The target was a DUF721 domain-containing protein from Bacteroidota. The site in question was a largely helical surface, together with an extended stretch near the N-terminus.

Target sequence: MAQFKRSNEQSMGEALSQWLDRYRLRQGTDNSRVLQAWDEIMGPSVARQTSRKKVENGILVIQLDSAVVRKELLMMKGKIVSSINEHVGRNAIKDVQIF

Starting binder, a nanobody: DVQLVESGGGLVQPGGSLRLSCVASGFTFIKYGMGWVRQAPGKGLEWVSEIAAFQFPLYADSVKGRFAISRDNAKNTLYLQMNRLKPEDTAVYYCARGEDYVVEYAYAGQGTQVTVSS

Co-folded model of the target and the binder:
Amino acid sequence: MAQFKRSNEQSMGEALSQWLDRYRLRQGTDNSRVLQAWDEIMGPSVARQTSRKKVENGILVIQLDSAVVRKELLMMKGKIVSSINEHVGRNAIKDVQIF
Amino acid sequence: DVQLVESGGGLVQPGGSLRLSCVASGFTFIKYGMGWVRQAPGKGLEWVSEIAAFQFPLYADSVKGRFAISRDNAKNTLYLQMNRLKPEDTAVYYCARGEDYVVEYAYAGQGTQVTVSS
């Protein structure tokens, strides 16, 4: 009768899981850098008026307390995206939505 | 070490003009939004104006149309041109960078006094 030798080799499923965990950690770090970049590229008042901010699917989502500031910043979305990505050092976001 | 040094304050009559300067060092100036806050005697800090890293200026309603903020990234310097000054503009003026709101203007300089009086 043939004997089967047991192997302790790491499975493909384990390697993929470790890669996905590192990928998720990198994405979380990029999102944190994006949120910090908002606070840094804006002046003190806009940063304080930002009541909520998050990154979803490469979109920076901002909630501002002032309707006047919101209207002014909506005209500058392209420059905001460029400034955030330059600050982070890569194309971390593709759009900003301001409510 | 982050340093912000304000200058250009003084005594001026109502209707006069002053230009404030803030020389920055210890950080990558062009990456940061910058702003001016002021403190009148016996009052808390009041936001005056700010300019985003991408050169977009904002003003408090009380100074809109009279004050102009600008920055010279080559000189790491923030400016505030103050025109048609009023007695209520009397205050110590501080510059601050965007991140400083988290620590209540921890890197603000000593300020520069502006006094508008007859």

All structures and outcomes here were computed, not measured, with each effect reflecting a prediction of interface quality. Each trial mutated the parent sequence, meaning the best binder so far. Residues are numbered sequentially along each chain, not by an antibody scheme.

## Trial 1: Lys31 to Leu and Glu50 to Ser

With Lys31 to Leu and Glu50 to Ser, the binder's predicted grip on the target was looser than before. Neither the start nor this variant could be placed reliably on the target, so contacts offered no explanation.

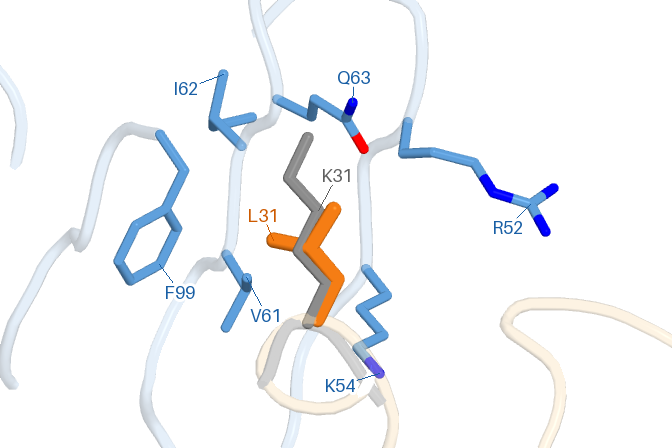
Lys31 to Leu, with the parent overlaid on the variant's pose, showing the old side chain in gray, the new in orange, and target residues including Arg52, Val61 and Phe99 in blue. Throughout, dashed lines are the polar contacts of just the one model drawn; the description keeps to bonds found in a majority of the models.

## Trial 2: Tyr32 to Ala

Were the binder to take on Tyr32 to Ala, the prediction said, it would lose binding strength. The mutation removed an aromatic ring, but with both poses uncertain, the ring's role was unclear.

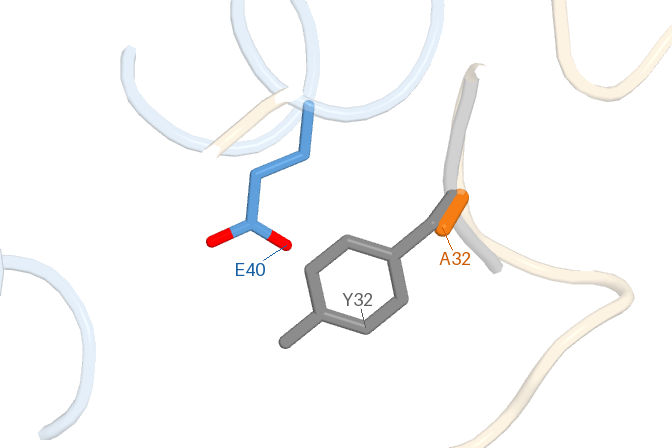
Tyr32 to Ala near target Glu40, with the parent overlaid on the variant's pose.

## Trial 3: Ala53 to Lys and Gly98 to Tyr

Introduced into the parent sequence, Ala53 to Lys and Gly98 to Tyr produced a loss in computed binding. Both added bulk, but no dependable pose emerged, and neither could be blamed individually.

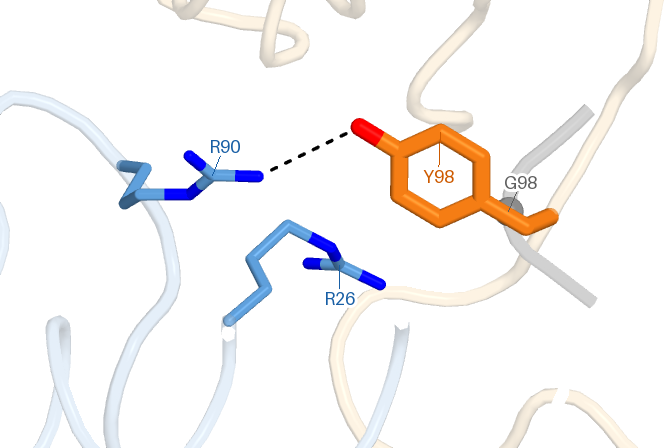
Gly98 to Tyr near target Arg26 and Arg90, with the parent overlaid on the variant's pose.

## Trial 4: Phe56 to Ile

For Phe56 to Ile, modelled binding deteriorated relative to the parent sequence. Isoleucine is also hydrophobic, so the ring's size or shape may have mattered, though the binder's placement remained unsettled.

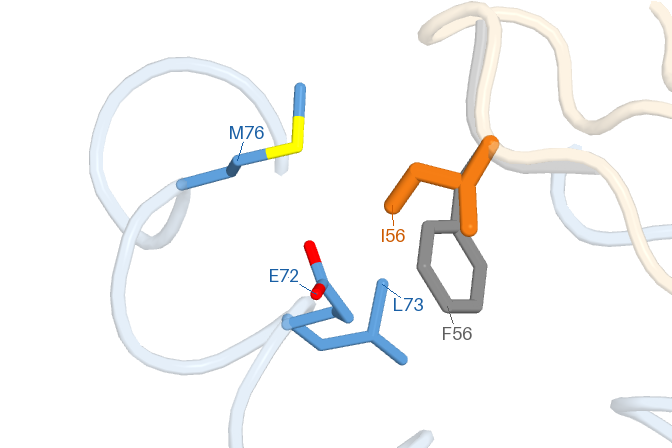
Phe56 to Ile near target Glu72, Leu73 and Met76, with the parent overlaid on the variant's pose.

## Trial 5: Phe56 to Ser

Phe56 to Ser was predicted to be unfavorable. There were again no trustworthy contacts to interpret, but neither a small polar side chain nor a branched hydrophobic one had matched phenylalanine. The start remained the parent sequence.

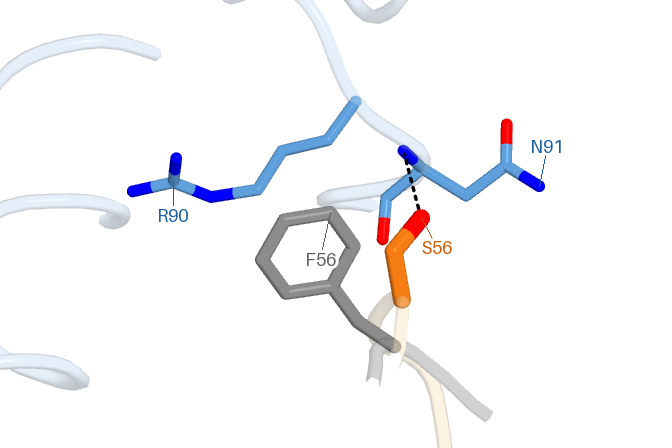
Phe56 to Ser near target Arg90 and Asn91, with the parent overlaid on the variant's pose.

## Trial 6: Lys31 to Tyr

The Lys31 to Tyr variant had a tighter predicted grip than before. The binder now took up a well-defined pose, with Tyr31 resting against target Glu86 and His87. A broad ring plausibly suited this helix surface better than a flexible, charged chain. The mutation was carried forward.

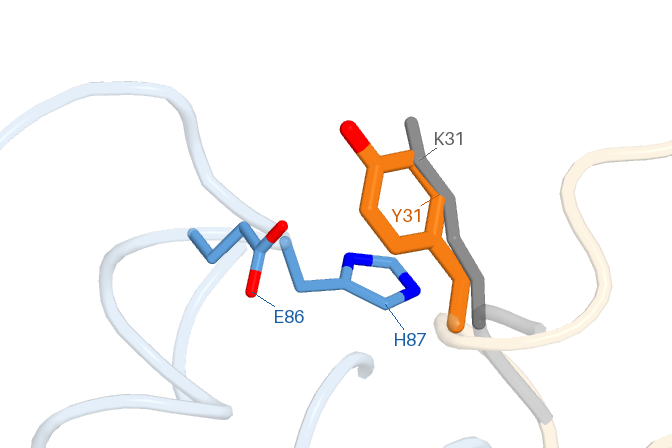
Lys31 to Tyr beside target Glu86 and His87.

## Trial 7: Val102 to Asn

Taking on Val102 to Asn cost the binder predicted affinity. The pose became uncertain, although the valine had made no consistent contact with the target, so the contacts did not explain the loss.

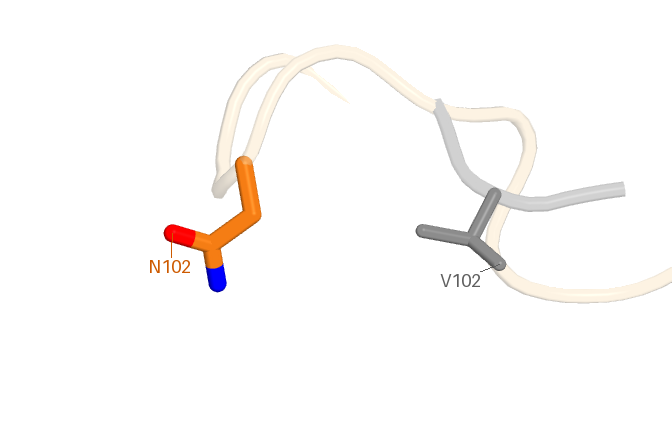
Val102 to Asn, overlaid on the parent's pose, with no target residue close enough to show.

## Trial 8: Ala52 to Lys

Placed in the parent sequence, Ala52 to Lys produced a large loss in modelled binding. The alanine had nestled against target Met42, whereas the lysine variant had no reliable pose. A long, charged side chain probably could not fit this close hydrophobic contact.

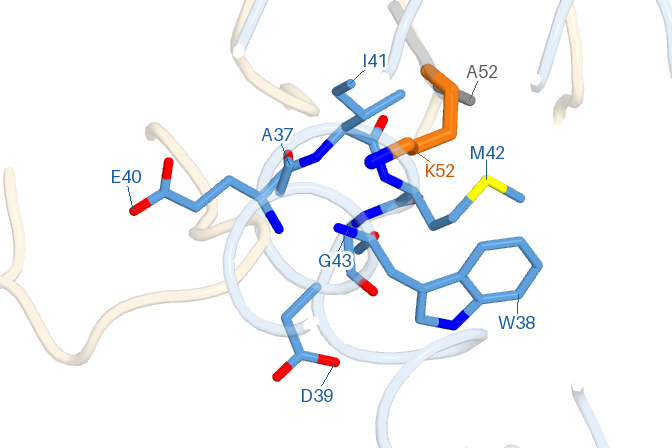
Ala52 to Lys, overlaid on the parent's pose, beside target residues Ala37 through Gly43.

## Trial 9: Leu58 to Lys

With Leu58 to Lys, computed binding deteriorated sharply. The leucine had only grazed target Ser45, Val46, Gln49 and Val69, yet replacing it left the binder's placement in doubt. A charge near the target's valines may have been costly, though such light contacts hardly explained the size of the drop.

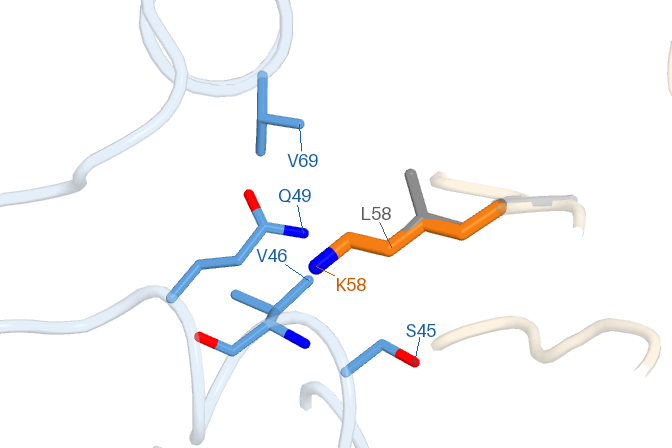
Leu58 to Lys, overlaid on the parent's pose, near target Ser45, Val46, Gln49 and Val69.

## Trial 10: Gly33 to Tyr

Gly33 to Tyr came out as strongly unfavorable in the prediction. The glycine's backbone had hydrogen-bonded to the backbone of target Glu40 and Ile41, and with tyrosine no clear pose remained. Glycine lets main chains approach closely, and a ring probably held them apart.

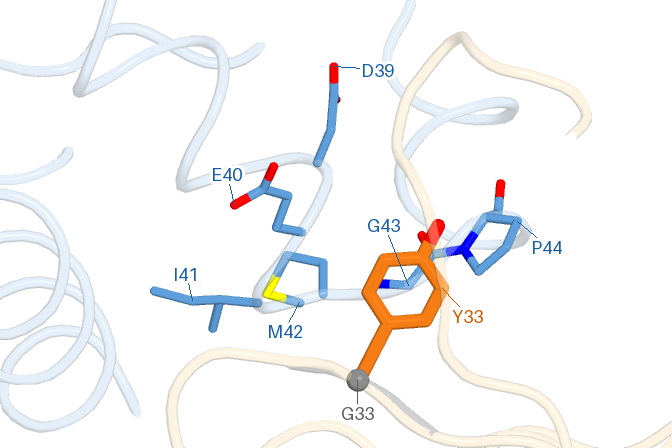
Gly33 to Tyr, overlaid on the parent's pose, beside target residues Asp39 through Pro44.

## Trial 11: Val103 to Lys

The Val103 to Lys variant was predicted to hold the target more tightly. The valine had made no lasting contact, and the lysine merely brushed target Arg48. Its longer reach may have helped, but a faint touch between positive residues explained little. Lys103 joined Tyr31 in the parent sequence.

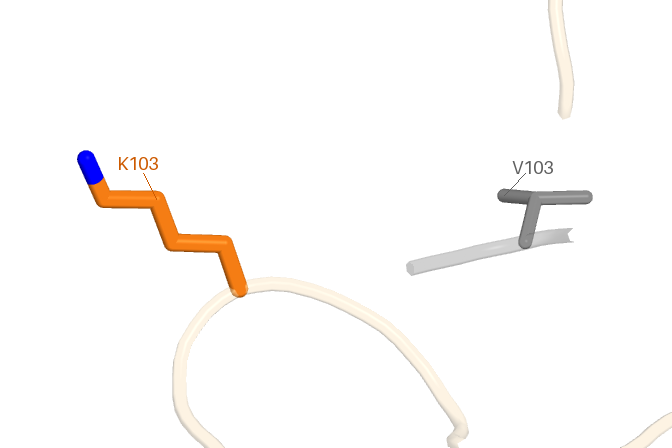
Val103 to Lys, with the parent overlaid on the variant's pose and no target residue close enough to show.

## Trial 12: Asp100 to Ala

When the binder took on Asp100 to Ala, the result was a large improvement in predicted binding. The aspartate had sat close to target Glu40, negative charge against negative charge. Alanine instead lay against target Asp39 and Glu40, suggesting that it relieved repulsion while fitting the surface.

Contacts shifted elsewhere too. Binder Glu50 gained a hydrogen bond to the backbone of target Val46. Binder Tyr31 and Tyr32 lost their packing with target Glu86 and Glu40, respectively, and binder Gly33 lost its backbone bond to target Ile41. Ala100 was kept.

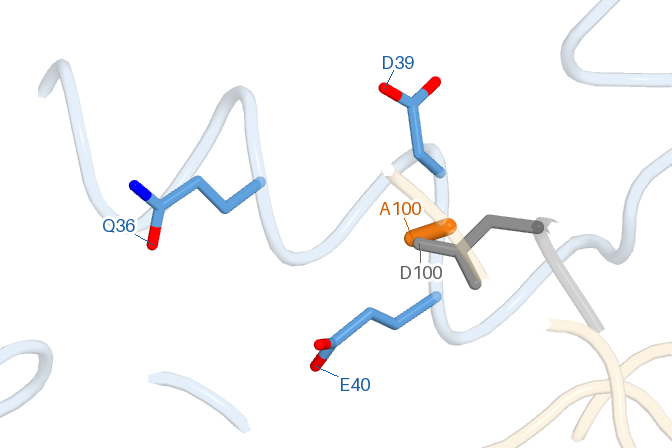
Asp100 to Ala beside target Gln36, Asp39 and Glu40.

## Trial 13: Gly33 to Leu

Introduced into the new parent sequence, Gly33 to Leu caused a steep loss in computed binding. The glycine had still been bonded to the backbone of target Glu40, while the leucine variant could not be placed with confidence. As with tyrosine, crowding was the likely cause.

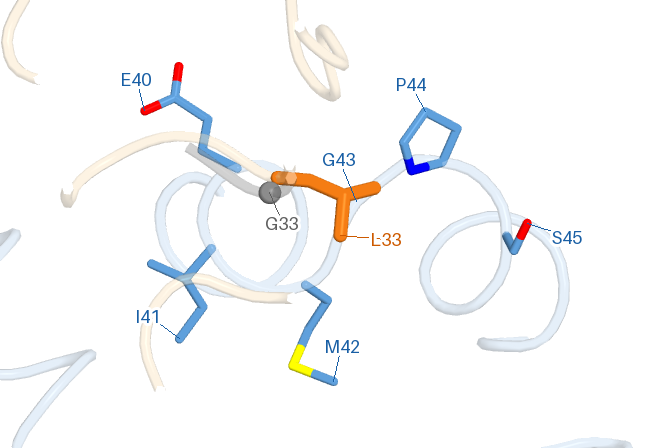
Gly33 to Leu, overlaid on the parent's pose, beside target residues Glu40 through Ser45.

## Trial 14: Glu50 to His and Phe56 to Val

For Glu50 to His with Phe56 to Val, modelled binding fell far below that of the parent sequence. Glu50 had lain against target Gly43 and Ser45, hydrogen-bonding to the Ser45 side chain and the backbone of Ser45 and Val46. Phe56 had covered target Val69, Glu72, Leu73 and Met76.

The variant had no dependable pose. Histidine may have failed to reproduce the carboxylate's hydrogen bonds, and valine may have been too small for the mostly hydrophobic patch, but their effects could not be separated.

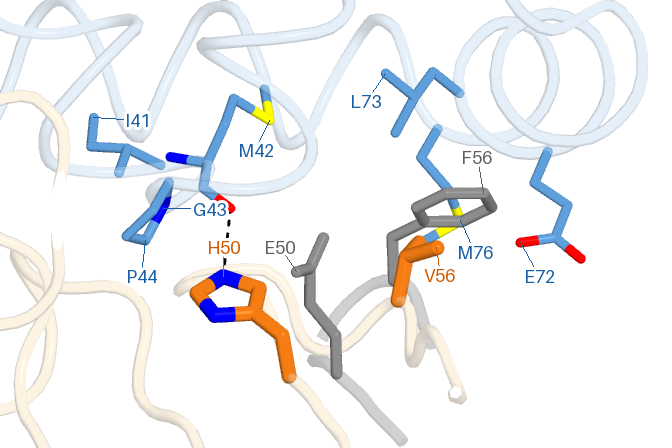
Glu50 to His and Phe56 to Val, with target residues including Gly43, Glu72, Leu73 and Met76.

## Trial 15: Phe54 to Glu

The prediction for Phe54 to Glu was highly unfavorable. The ring had sat among target Ile41, Met42, Leu73, Met76, Lys79, Ile80 and Ser83, and without it the pose became unreliable. Burying a carboxylate in this largely nonpolar pocket would probably mean shedding water with little in return.

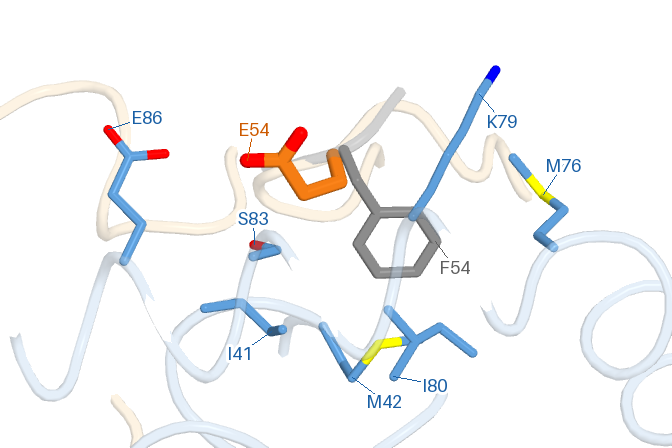
Phe54 to Glu, overlaid on the parent's pose, among target residues including Ile41, Met42, Met76 and Ile80.

## Trial 16: Tyr101 to Glu and Val102 to Asn

With Tyr101 to Glu and Val102 to Asn, the computed grip was tighter than before. Position 101 made no stable target contact in either form, while position 102, previously unengaged, now hydrogen-bonded through its backbone to target Arg48. Binder Tyr32 regained its contact with target Glu40, and binder Glu50 lost its bond to the side chain of target Ser45.

Val102 to Asn alone had lowered predicted binding in trial 7. The difference could have come from Glu101 or from the intervening mutations, so neither change earned sole credit. Both were carried forward.

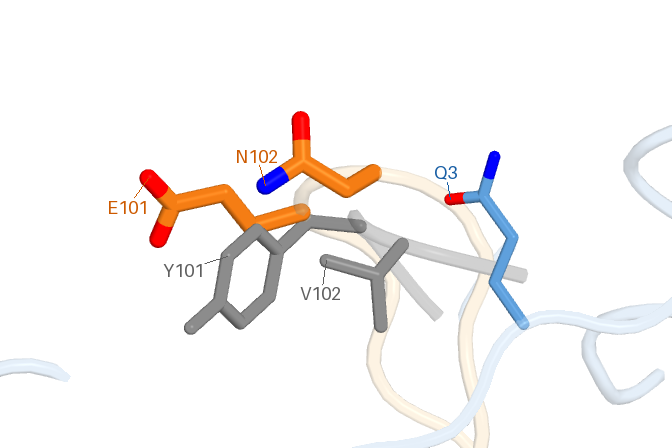
Tyr101 to Glu and Val102 to Asn, with target Gln3.

## Trial 17: Tyr31 to Ser

Giving the binder Tyr31 to Ser resulted in a loss of predicted binding. Tyrosine had leaned on target His87, whereas serine only skimmed target Glu40, Ile41 and His87. Binder Ile30 also lost contact with target Glu86. With lysine and serine both behind tyrosine, the ring's packing surface seemed to matter.

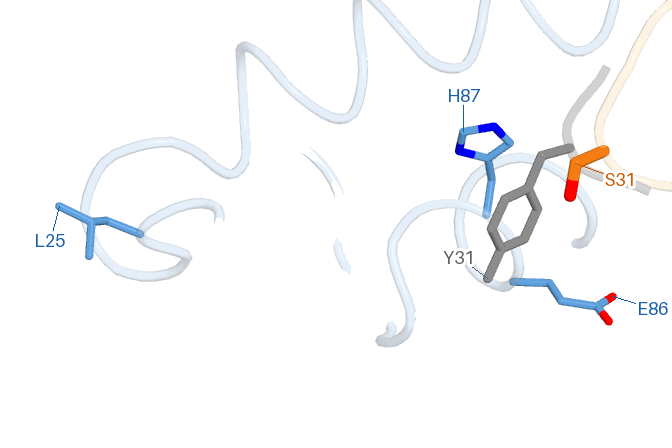
Tyr31 to Ser, with target Leu25, Glu86 and His87.

## The best design

The trial 16 variant ranked highest, far above the start in predicted binding and with a confidently modelled interface. It carried Lys31 to Tyr, Asp100 to Ala, Tyr101 to Glu, Val102 to Asn and Val103 to Lys.

Final sequence: DVQLVESGGGLVQPGGSLRLSCVASGFTFIYYGMGWVRQAPGKGLEWVSEIAAFQFPLYADSVKGRFAISRDNAKNTLYLQMNRLKPEDTAVYYCARGEAENKEYAYAGQGTQVTVSS

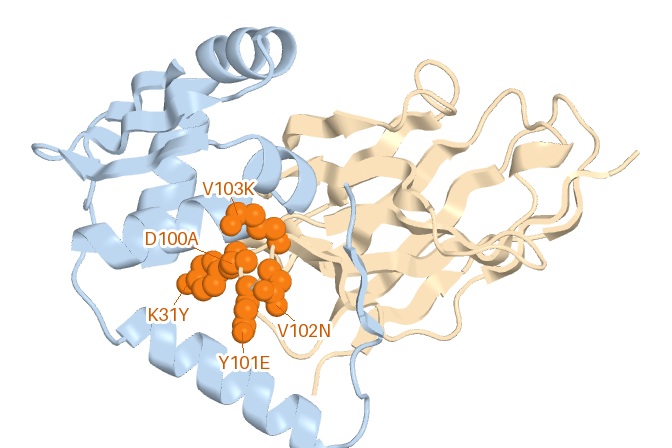
The final complex, with the target in pale blue, the binder in pale orange and side chains that differ from the start as orange spheres.

## What this target wants from a binder

The predictions favored aromatic binder side chains against the target's helices: Phe54 in the pocket around Ile41, Met42 and Ile80, Phe56 over Val69 and Leu73, and Tyr31 against His87. Along target Asp39 through Met42 they favored small binder residues, namely Gly33, Ala52 and an uncharged Ala100. Binder Glu50 supplied hydrogen bonds to the target backbone at Ser45 and Val46, though it was never mutated alone.

Binder Asn102 and Lys103 bonded through their backbones to target Arg48. Further along, binder Tyr105 and Tyr107 paired with the backbone of the target's N-terminal stretch, and binder Glu104 formed a salt bridge with target Lys5, although no trial probed those three positions.

The predictions argued against bulk at binder position 33, lysine at 52 or 58, negative charge at 54 or 100, and removing the rings at 31, 32 or 56.